Student: The target is a type II toxin-antitoxin system RelE/ParE family toxin from Sphingomonadales.

Target sequence: MASVIWRQEALDELDAIIVYIKGFDPSAAVKTGGRLIALGQSLVDFPRRGRPMGDGLRELTSVPPYIIRYHVVDEAVHILSVRHGARLLD

Starting nanobody binder: EVQLVESGGGLVQPGGSLTLSCAASGFIADFLMSAWYRQAPGKKRELVAFISSSGDTWYMDSVKGRFTISRDNAKNSVYLQMNSLRAEDTAVYYCAALSRKLRRLSWGQGTLVTVSS

Tutor: Every structure and binding outcome we discuss is a computed prediction, not a measurement.

Student: With each chain numbered sequentially, the first step is Ser52→Arg + Arg103→Tyr in the binder. Ser52 grazes target Val30, while Arg103 hydrogen-bonds to the backbone of target Trp6 and rests against Trp6 and Leu11. What would you expect this to do to binding?

Tutor: Probably weaken it greatly. The variant has no reliable predicted pose, and neither replacement can be blamed alone. The starting design remains the template, meaning the best design so far.

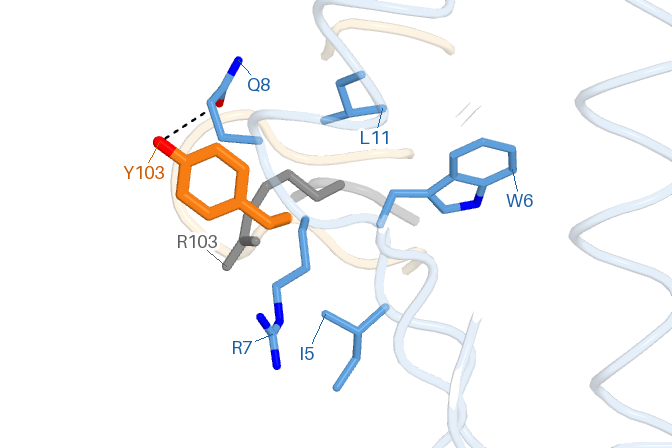
Arg103→Tyr near target Trp6 and Leu11, with the old side chain gray, the new one orange and target residues blue. In every panel, a dashed line is a polar contact in that particular model; only those that persist from model to model count as bonds in the text.

Student: How does Trp58→Tyr + Arg103→Gln stack up against the template? Trp58 lies against target Val30 and Lys31, and Arg103 against target Trp6 and Leu11.

Tutor: Ahead on predicted binding, so both replacements enter the template. Tyr58 keeps the same partners, and Gln103 keeps the hydrogen bonds to Trp6 while packing against target Gln8. Binder Leu98 also reaches Trp6, and binder Arg100 gains a backbone hydrogen bond to Gln8. The CDR3 loop may settle better, but the credit cannot be divided.

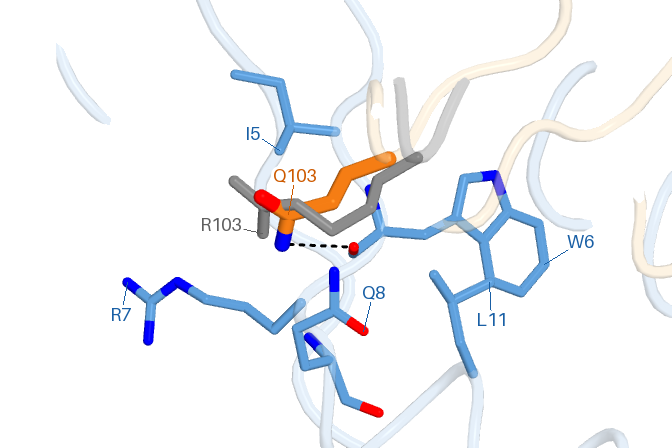
Arg103→Gln beside target Trp6, Gln8 and Leu11.

Student: Binder Phe50 touches target Val30 and Gly34, and binder Leu98 touches target Trp6, Leu11 and Ile37. What does Phe50→Trp + Leu98→Trp do to binding?

Tutor: It sharply weakens predicted binding, and no dependable pose emerges. Either tryptophan, or both, may be too bulky to fit against the target's helices.

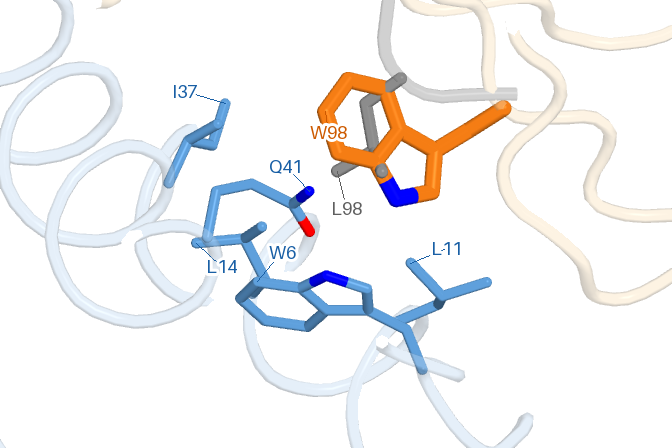
Leu98→Trp among target Trp6, Leu11 and Ile37.

Student: Binder Leu32, in CDR1, contacts target Leu14 and Asp15. Is it true, as my colleague thinks, that Leu32→Ala binds more poorly than the template?

Tutor: Yes, far more poorly in the prediction. Ala32 makes no lasting contact, and binder Met33 loses target Val30, although binder Arg100 picks up target Leu11. A methyl group is probably too short to reach the helix.

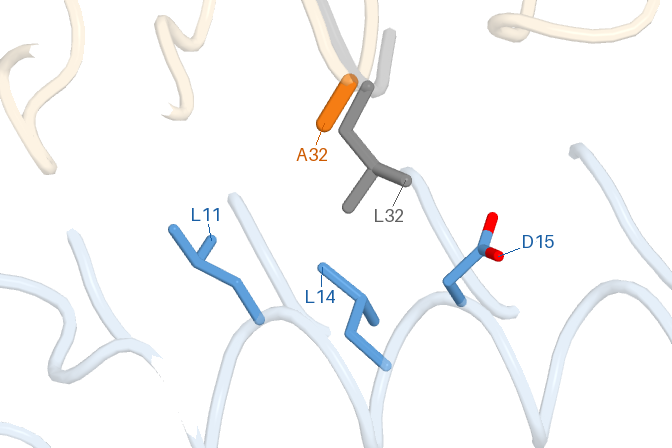
Leu32→Ala opposite target Leu14 and Asp15.

Student: Next door, Met33 nestles against target Val30, Gly33 and Ile37. What effect would you expect from Met33→Phe, if any?

Tutor: I would expect weaker binding. The pose shifts, and Phe33 meets target Leu14, Asp15 and Ile18 instead. New contacts form elsewhere, but binder Phe50, Ser54 and Tyr58 lose target Gly34, Lys22 and Lys31, respectively. Flexible methionine seems to fit where a rigid ring cannot.

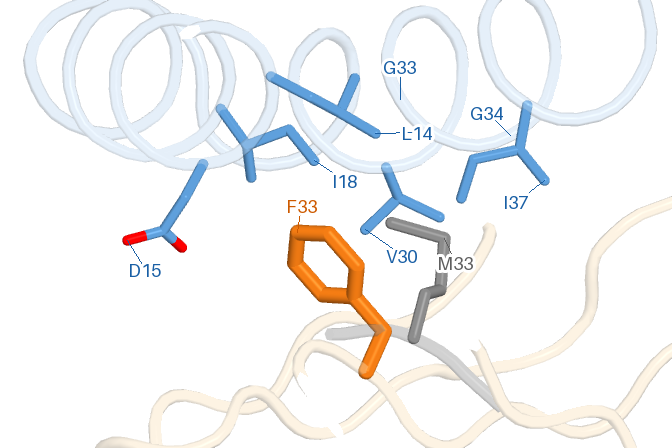
Met33→Phe with target Leu14, Ile18, Val30 and Ile37.

Student: Ser52 only brushes target Val30, whereas binder Asp56 touches target Pro26 and forms a salt bridge with Lys22. How does Ser52→Phe + Asp56→Ala compare with the template?

Tutor: Far behind on modelled binding. Ala56 cannot form the salt bridge and merely skims Val30. Phe52 reaches target Ile18, Gly33 and Ile37, while binder Met33 loses Val30 and Gly33. The lost charge pair, crowding by the ring, or both could be responsible.

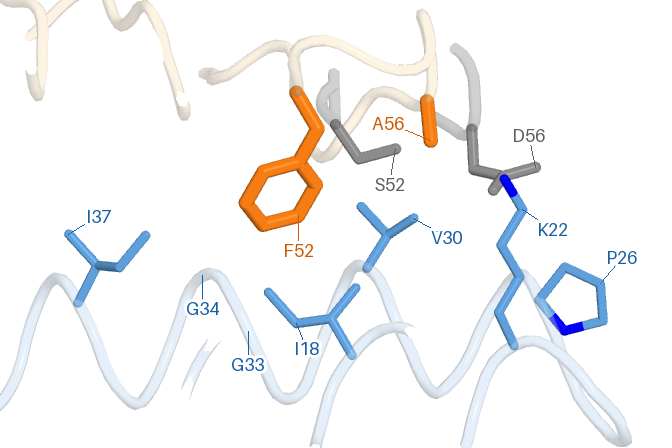
Ser52→Phe + Asp56→Ala near target Ile18, Lys22, Pro26 and Ile37.

Student: Back at Leu32, against target Leu14 and Asp15, what does Leu32→Phe do?

Tutor: It weakens predicted binding. The ring adds target Ile18 and Ile37, but binder Met33 loses target Val30 and Gly33, and binder Ser54 loses its hydrogen bond to target Lys22. The larger residue apparently gains contacts at the expense of others.

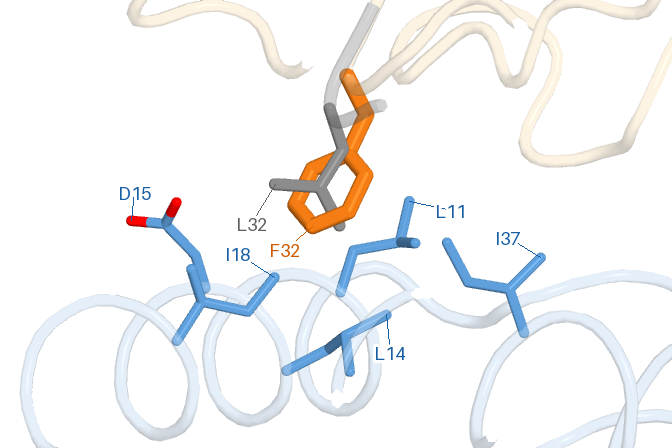
Leu32→Phe among target Leu14, Asp15, Ile18 and Ile37.

Student: Leu98 sits among target Trp6, Leu11 and Ile37. My colleague suspects Leu98→Gly binds less well than the template. Is that so?

Tutor: Yes, predicted binding falls steeply, with no trustworthy pose. Glycine probably leaves that hydrophobic patch uncovered and may loosen CDR3 too.

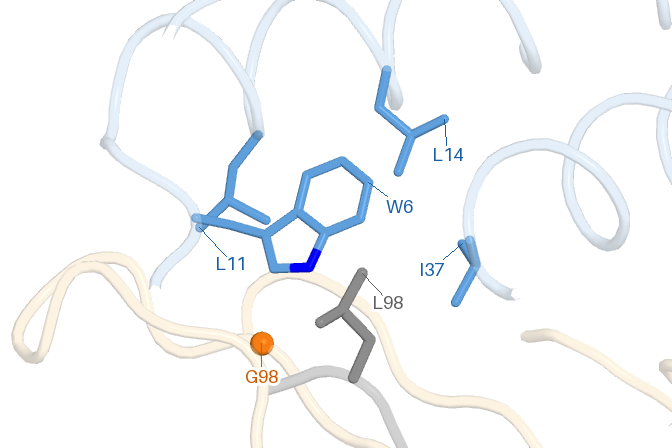
Leu98→Gly with target Trp6, Leu11 and Ile37.

Student: Given Ser52's faint contact with target Val30, what should I expect from Ser52→Ile alone?

Tutor: Weaker binding, by the prediction. Ile52 reaches target Ile18, but binder Met33 again loses target Val30 and Gly33, and binder Ser54 its hydrogen bond. A branched side chain here may disturb the packing nearby.

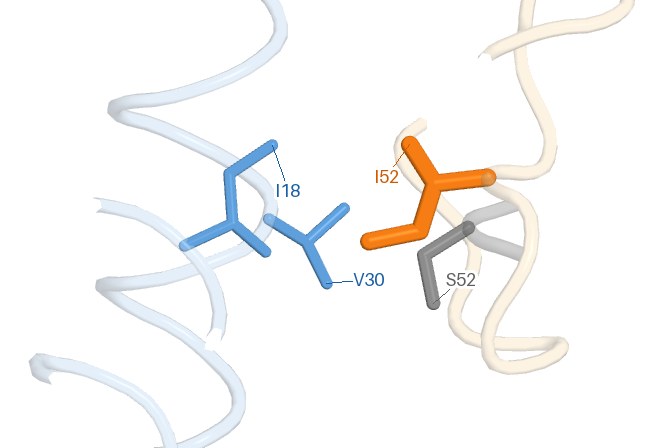
Ser52→Ile near target Ile18 and Val30.

Student: How does Leu32→Ile, at the position touching target Leu14 and Asp15, stack up?

Tutor: Roughly level on computed binding, so the template keeps leucine. Ile32 leans on target Leu11 instead. Taken with alanine and phenylalanine, this suggests that a medium-sized aliphatic side chain suits the site.

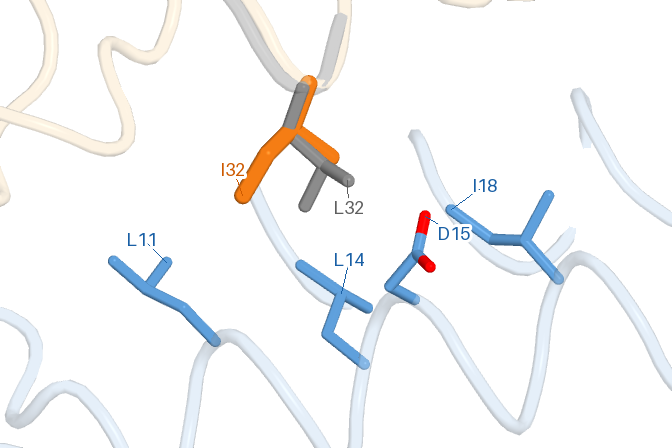
Leu32→Ile beside target Leu11, Leu14 and Asp15.

Student: Binder Gln103 touches target Gln8 and hydrogen-bonds to the backbone of target Trp6 through both its own backbone and its side chain. What does Gln103→Met do?

Tutor: It weakens modelled binding. Met103 touches target Ile5, Arg7, Gln8 and Leu11 and keeps the backbone pairing, but the side-chain hydrogen bond is gone. The edge of this target strand seems to favor a hydrogen-bond donor over extra packing.

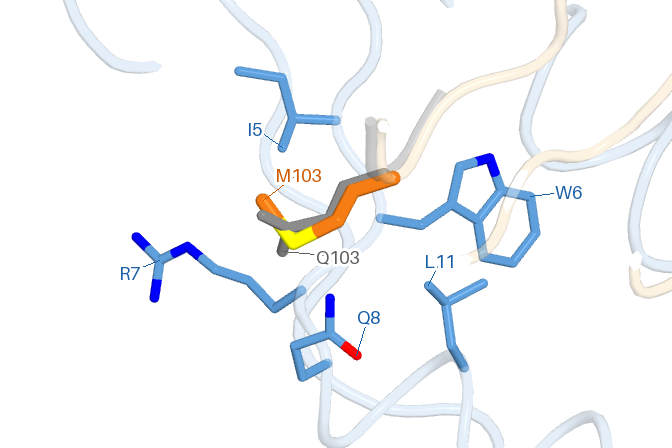
Gln103→Met alongside target Ile5, Trp6, Arg7 and Gln8.

Student: In the template, Leu105 rests against target Gln41. Does Leu105→Phe bind more poorly, as my colleague believes?

Tutor: No, it is predicted to bind more strongly and becomes the template. Phe105 covers target Ile37 as well as Gln41, and binder Arg104 now contacts target Ile5. The broader ring probably spans this helix surface better.

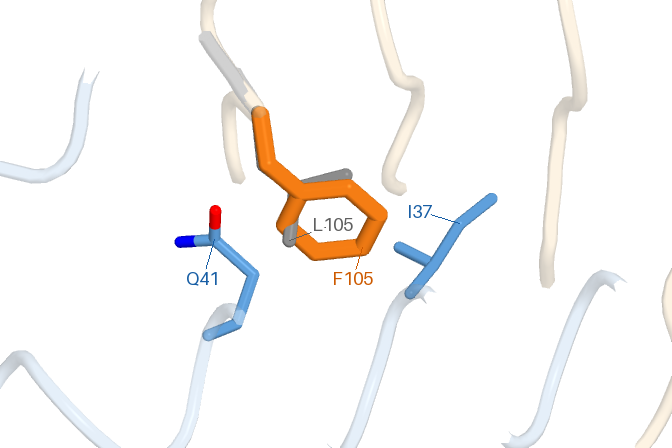
Leu105→Phe against target Ile37 and Gln41.

Student: Binder Thr57, in CDR2, hardly reaches target Ser27 and Val30. What would you expect of Thr57→Ile?

Tutor: Much weaker predicted binding, with no convincing pose. Threonine's sparse contacts with the target do not explain so large a loss.

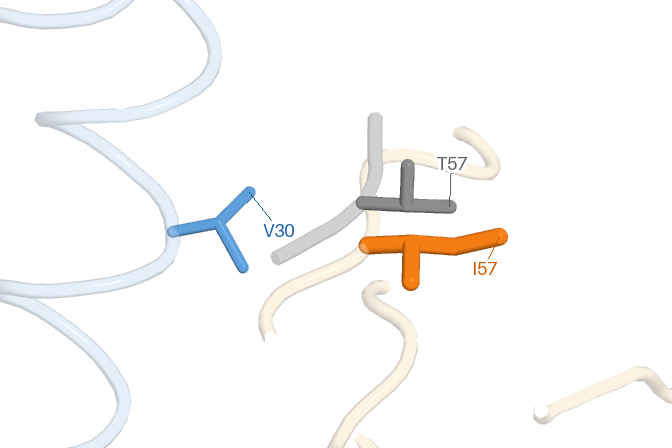
Thr57→Ile near target Val30.

Student: Arg104 touches target Ile5. Where does Arg104→Pro stand against the template?

Tutor: Far behind in the prediction. Pro104 meets target Ser3 instead, and binder Met33 trades target Val30 and Gly33 for Leu14 and Ile18. Proline's constrained backbone may distort CDR3 and so reposition the binder.

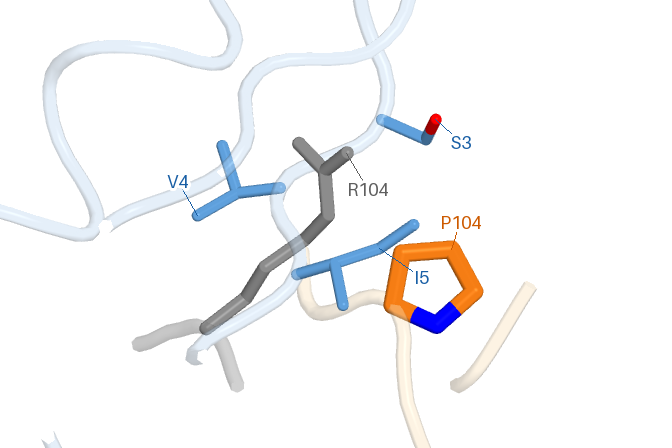
Arg104→Pro near target Ser3, Val4 and Ile5, with the old binder laid onto the new pose.

Student: Phe50 lies on target Val30 and Gly34. What does Phe50→Tyr do to binding?

Tutor: It greatly weakens computed binding, leaving the pose uncertain. Glycine lets a ring come close to the helix, so there may be neither room nor a polar partner for the added hydroxyl.

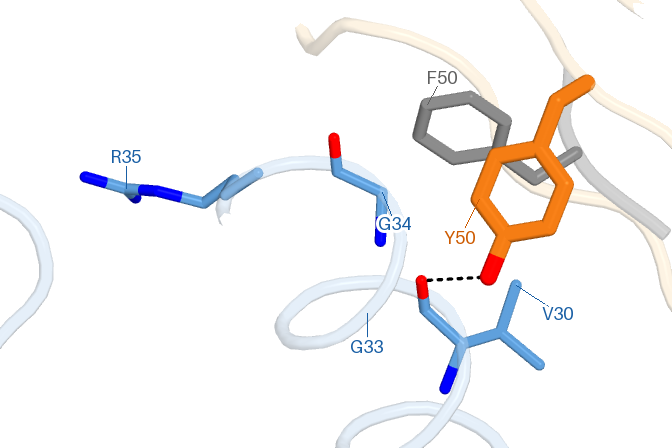
Phe50→Tyr facing target Val30 and Gly34.

Student: Binder Arg100 has a salt bridge with target Asp15, a backbone hydrogen bond to Gln8 and contact with Leu11. My colleague thinks Arg100→Thr binds more poorly than the template. Do you agree?

Tutor: No, predicted binding is stronger, and the replacement joins the template. Thr100 only grazes Gln8 and Leu11, the salt bridge disappears, and binder Gln103 loses Gln8. The contacts do not account for the gain.

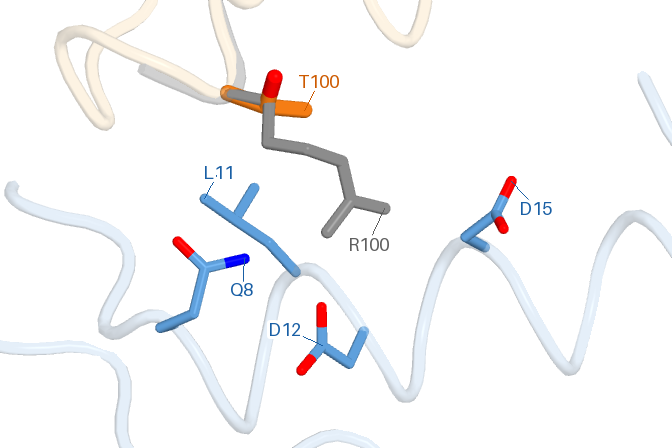
Arg100→Thr near target Gln8, Leu11 and Asp15.

Student: Leu32 still meets target Leu14 and Asp15, and Ser52 still skims target Val30. What would you expect from Leu32→Tyr + Ser52→Gly?

Tutor: I would expect far weaker binding, so the template stands. No reliable pose is found. Tyrosine may crowd the interface and glycine may loosen CDR2, but this step cannot separate them.

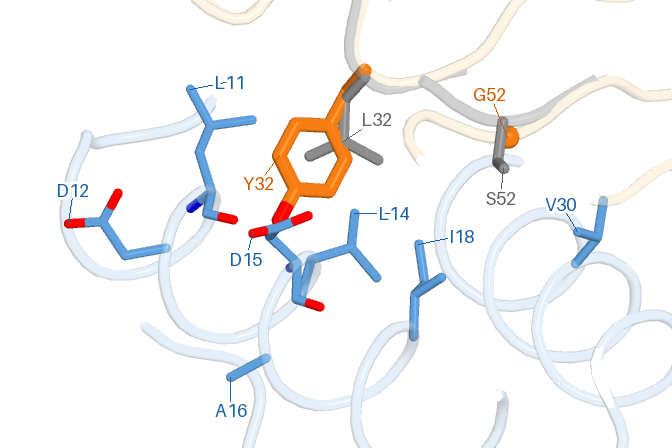
Leu32→Tyr + Ser52→Gly near target Leu14, Asp15 and Val30, with the variant laid onto the earlier design's pose.

Student: Which design is best overall?

Tutor: The one carrying Trp58→Tyr + Arg100→Thr + Arg103→Gln + Leu105→Phe. It is predicted to bind far better than the start, with a confidently modelled interface.

Final sequence: EVQLVESGGGLVQPGGSLTLSCAASGFIADFLMSAWYRQAPGKKRELVAFISSSGDTYYMDSVKGRFTISRDNAKNSVYLQMNSLRAEDTAVYYCAALSTKLQRFSWGQGTLVTVSS

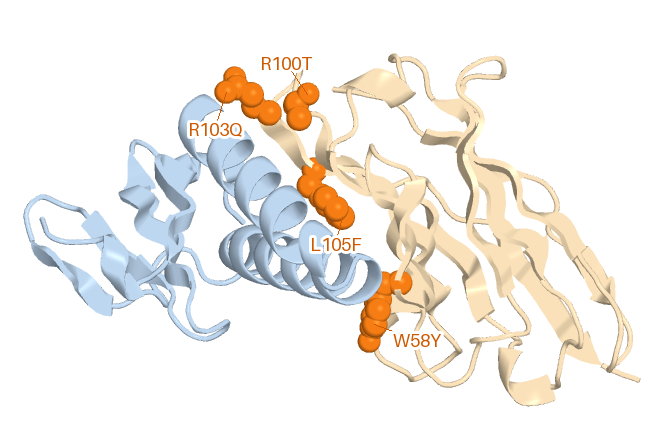
The whole final complex, with the target pale blue, the binder pale orange and side chains that differ from the start as orange spheres.

Student: So what does this target want from a binder?

Tutor: The predictions favor closely fitted hydrophobic side chains against its helices. That means leucine or isoleucine at binder position 32, flexible Met33 against target Val30, Gly33 and Ile37, and Phe50 over target Gly34. Leu98 covers target Trp6, Leu11 and Ile37, while position 105 benefits from a phenylalanine ring.

Around that core, they favor Gln103 hydrogen-bonding to the backbone of target Trp6, and threonine over arginine at binder position 100. The best design also keeps Ser54 and Asp56 as polar partners for target Lys22, and Tyr58 against target Val30 and Lys31, though no step isolates these positions.

In the binder, they disfavor trimming Leu32 or Leu98, rings at 32 or 33, a hydroxyl on Phe50, bulk at 52, isoleucine at 57, methionine at 103 and proline at 104. Added contacts seem to help only when the existing packing and hydrogen bonds survive.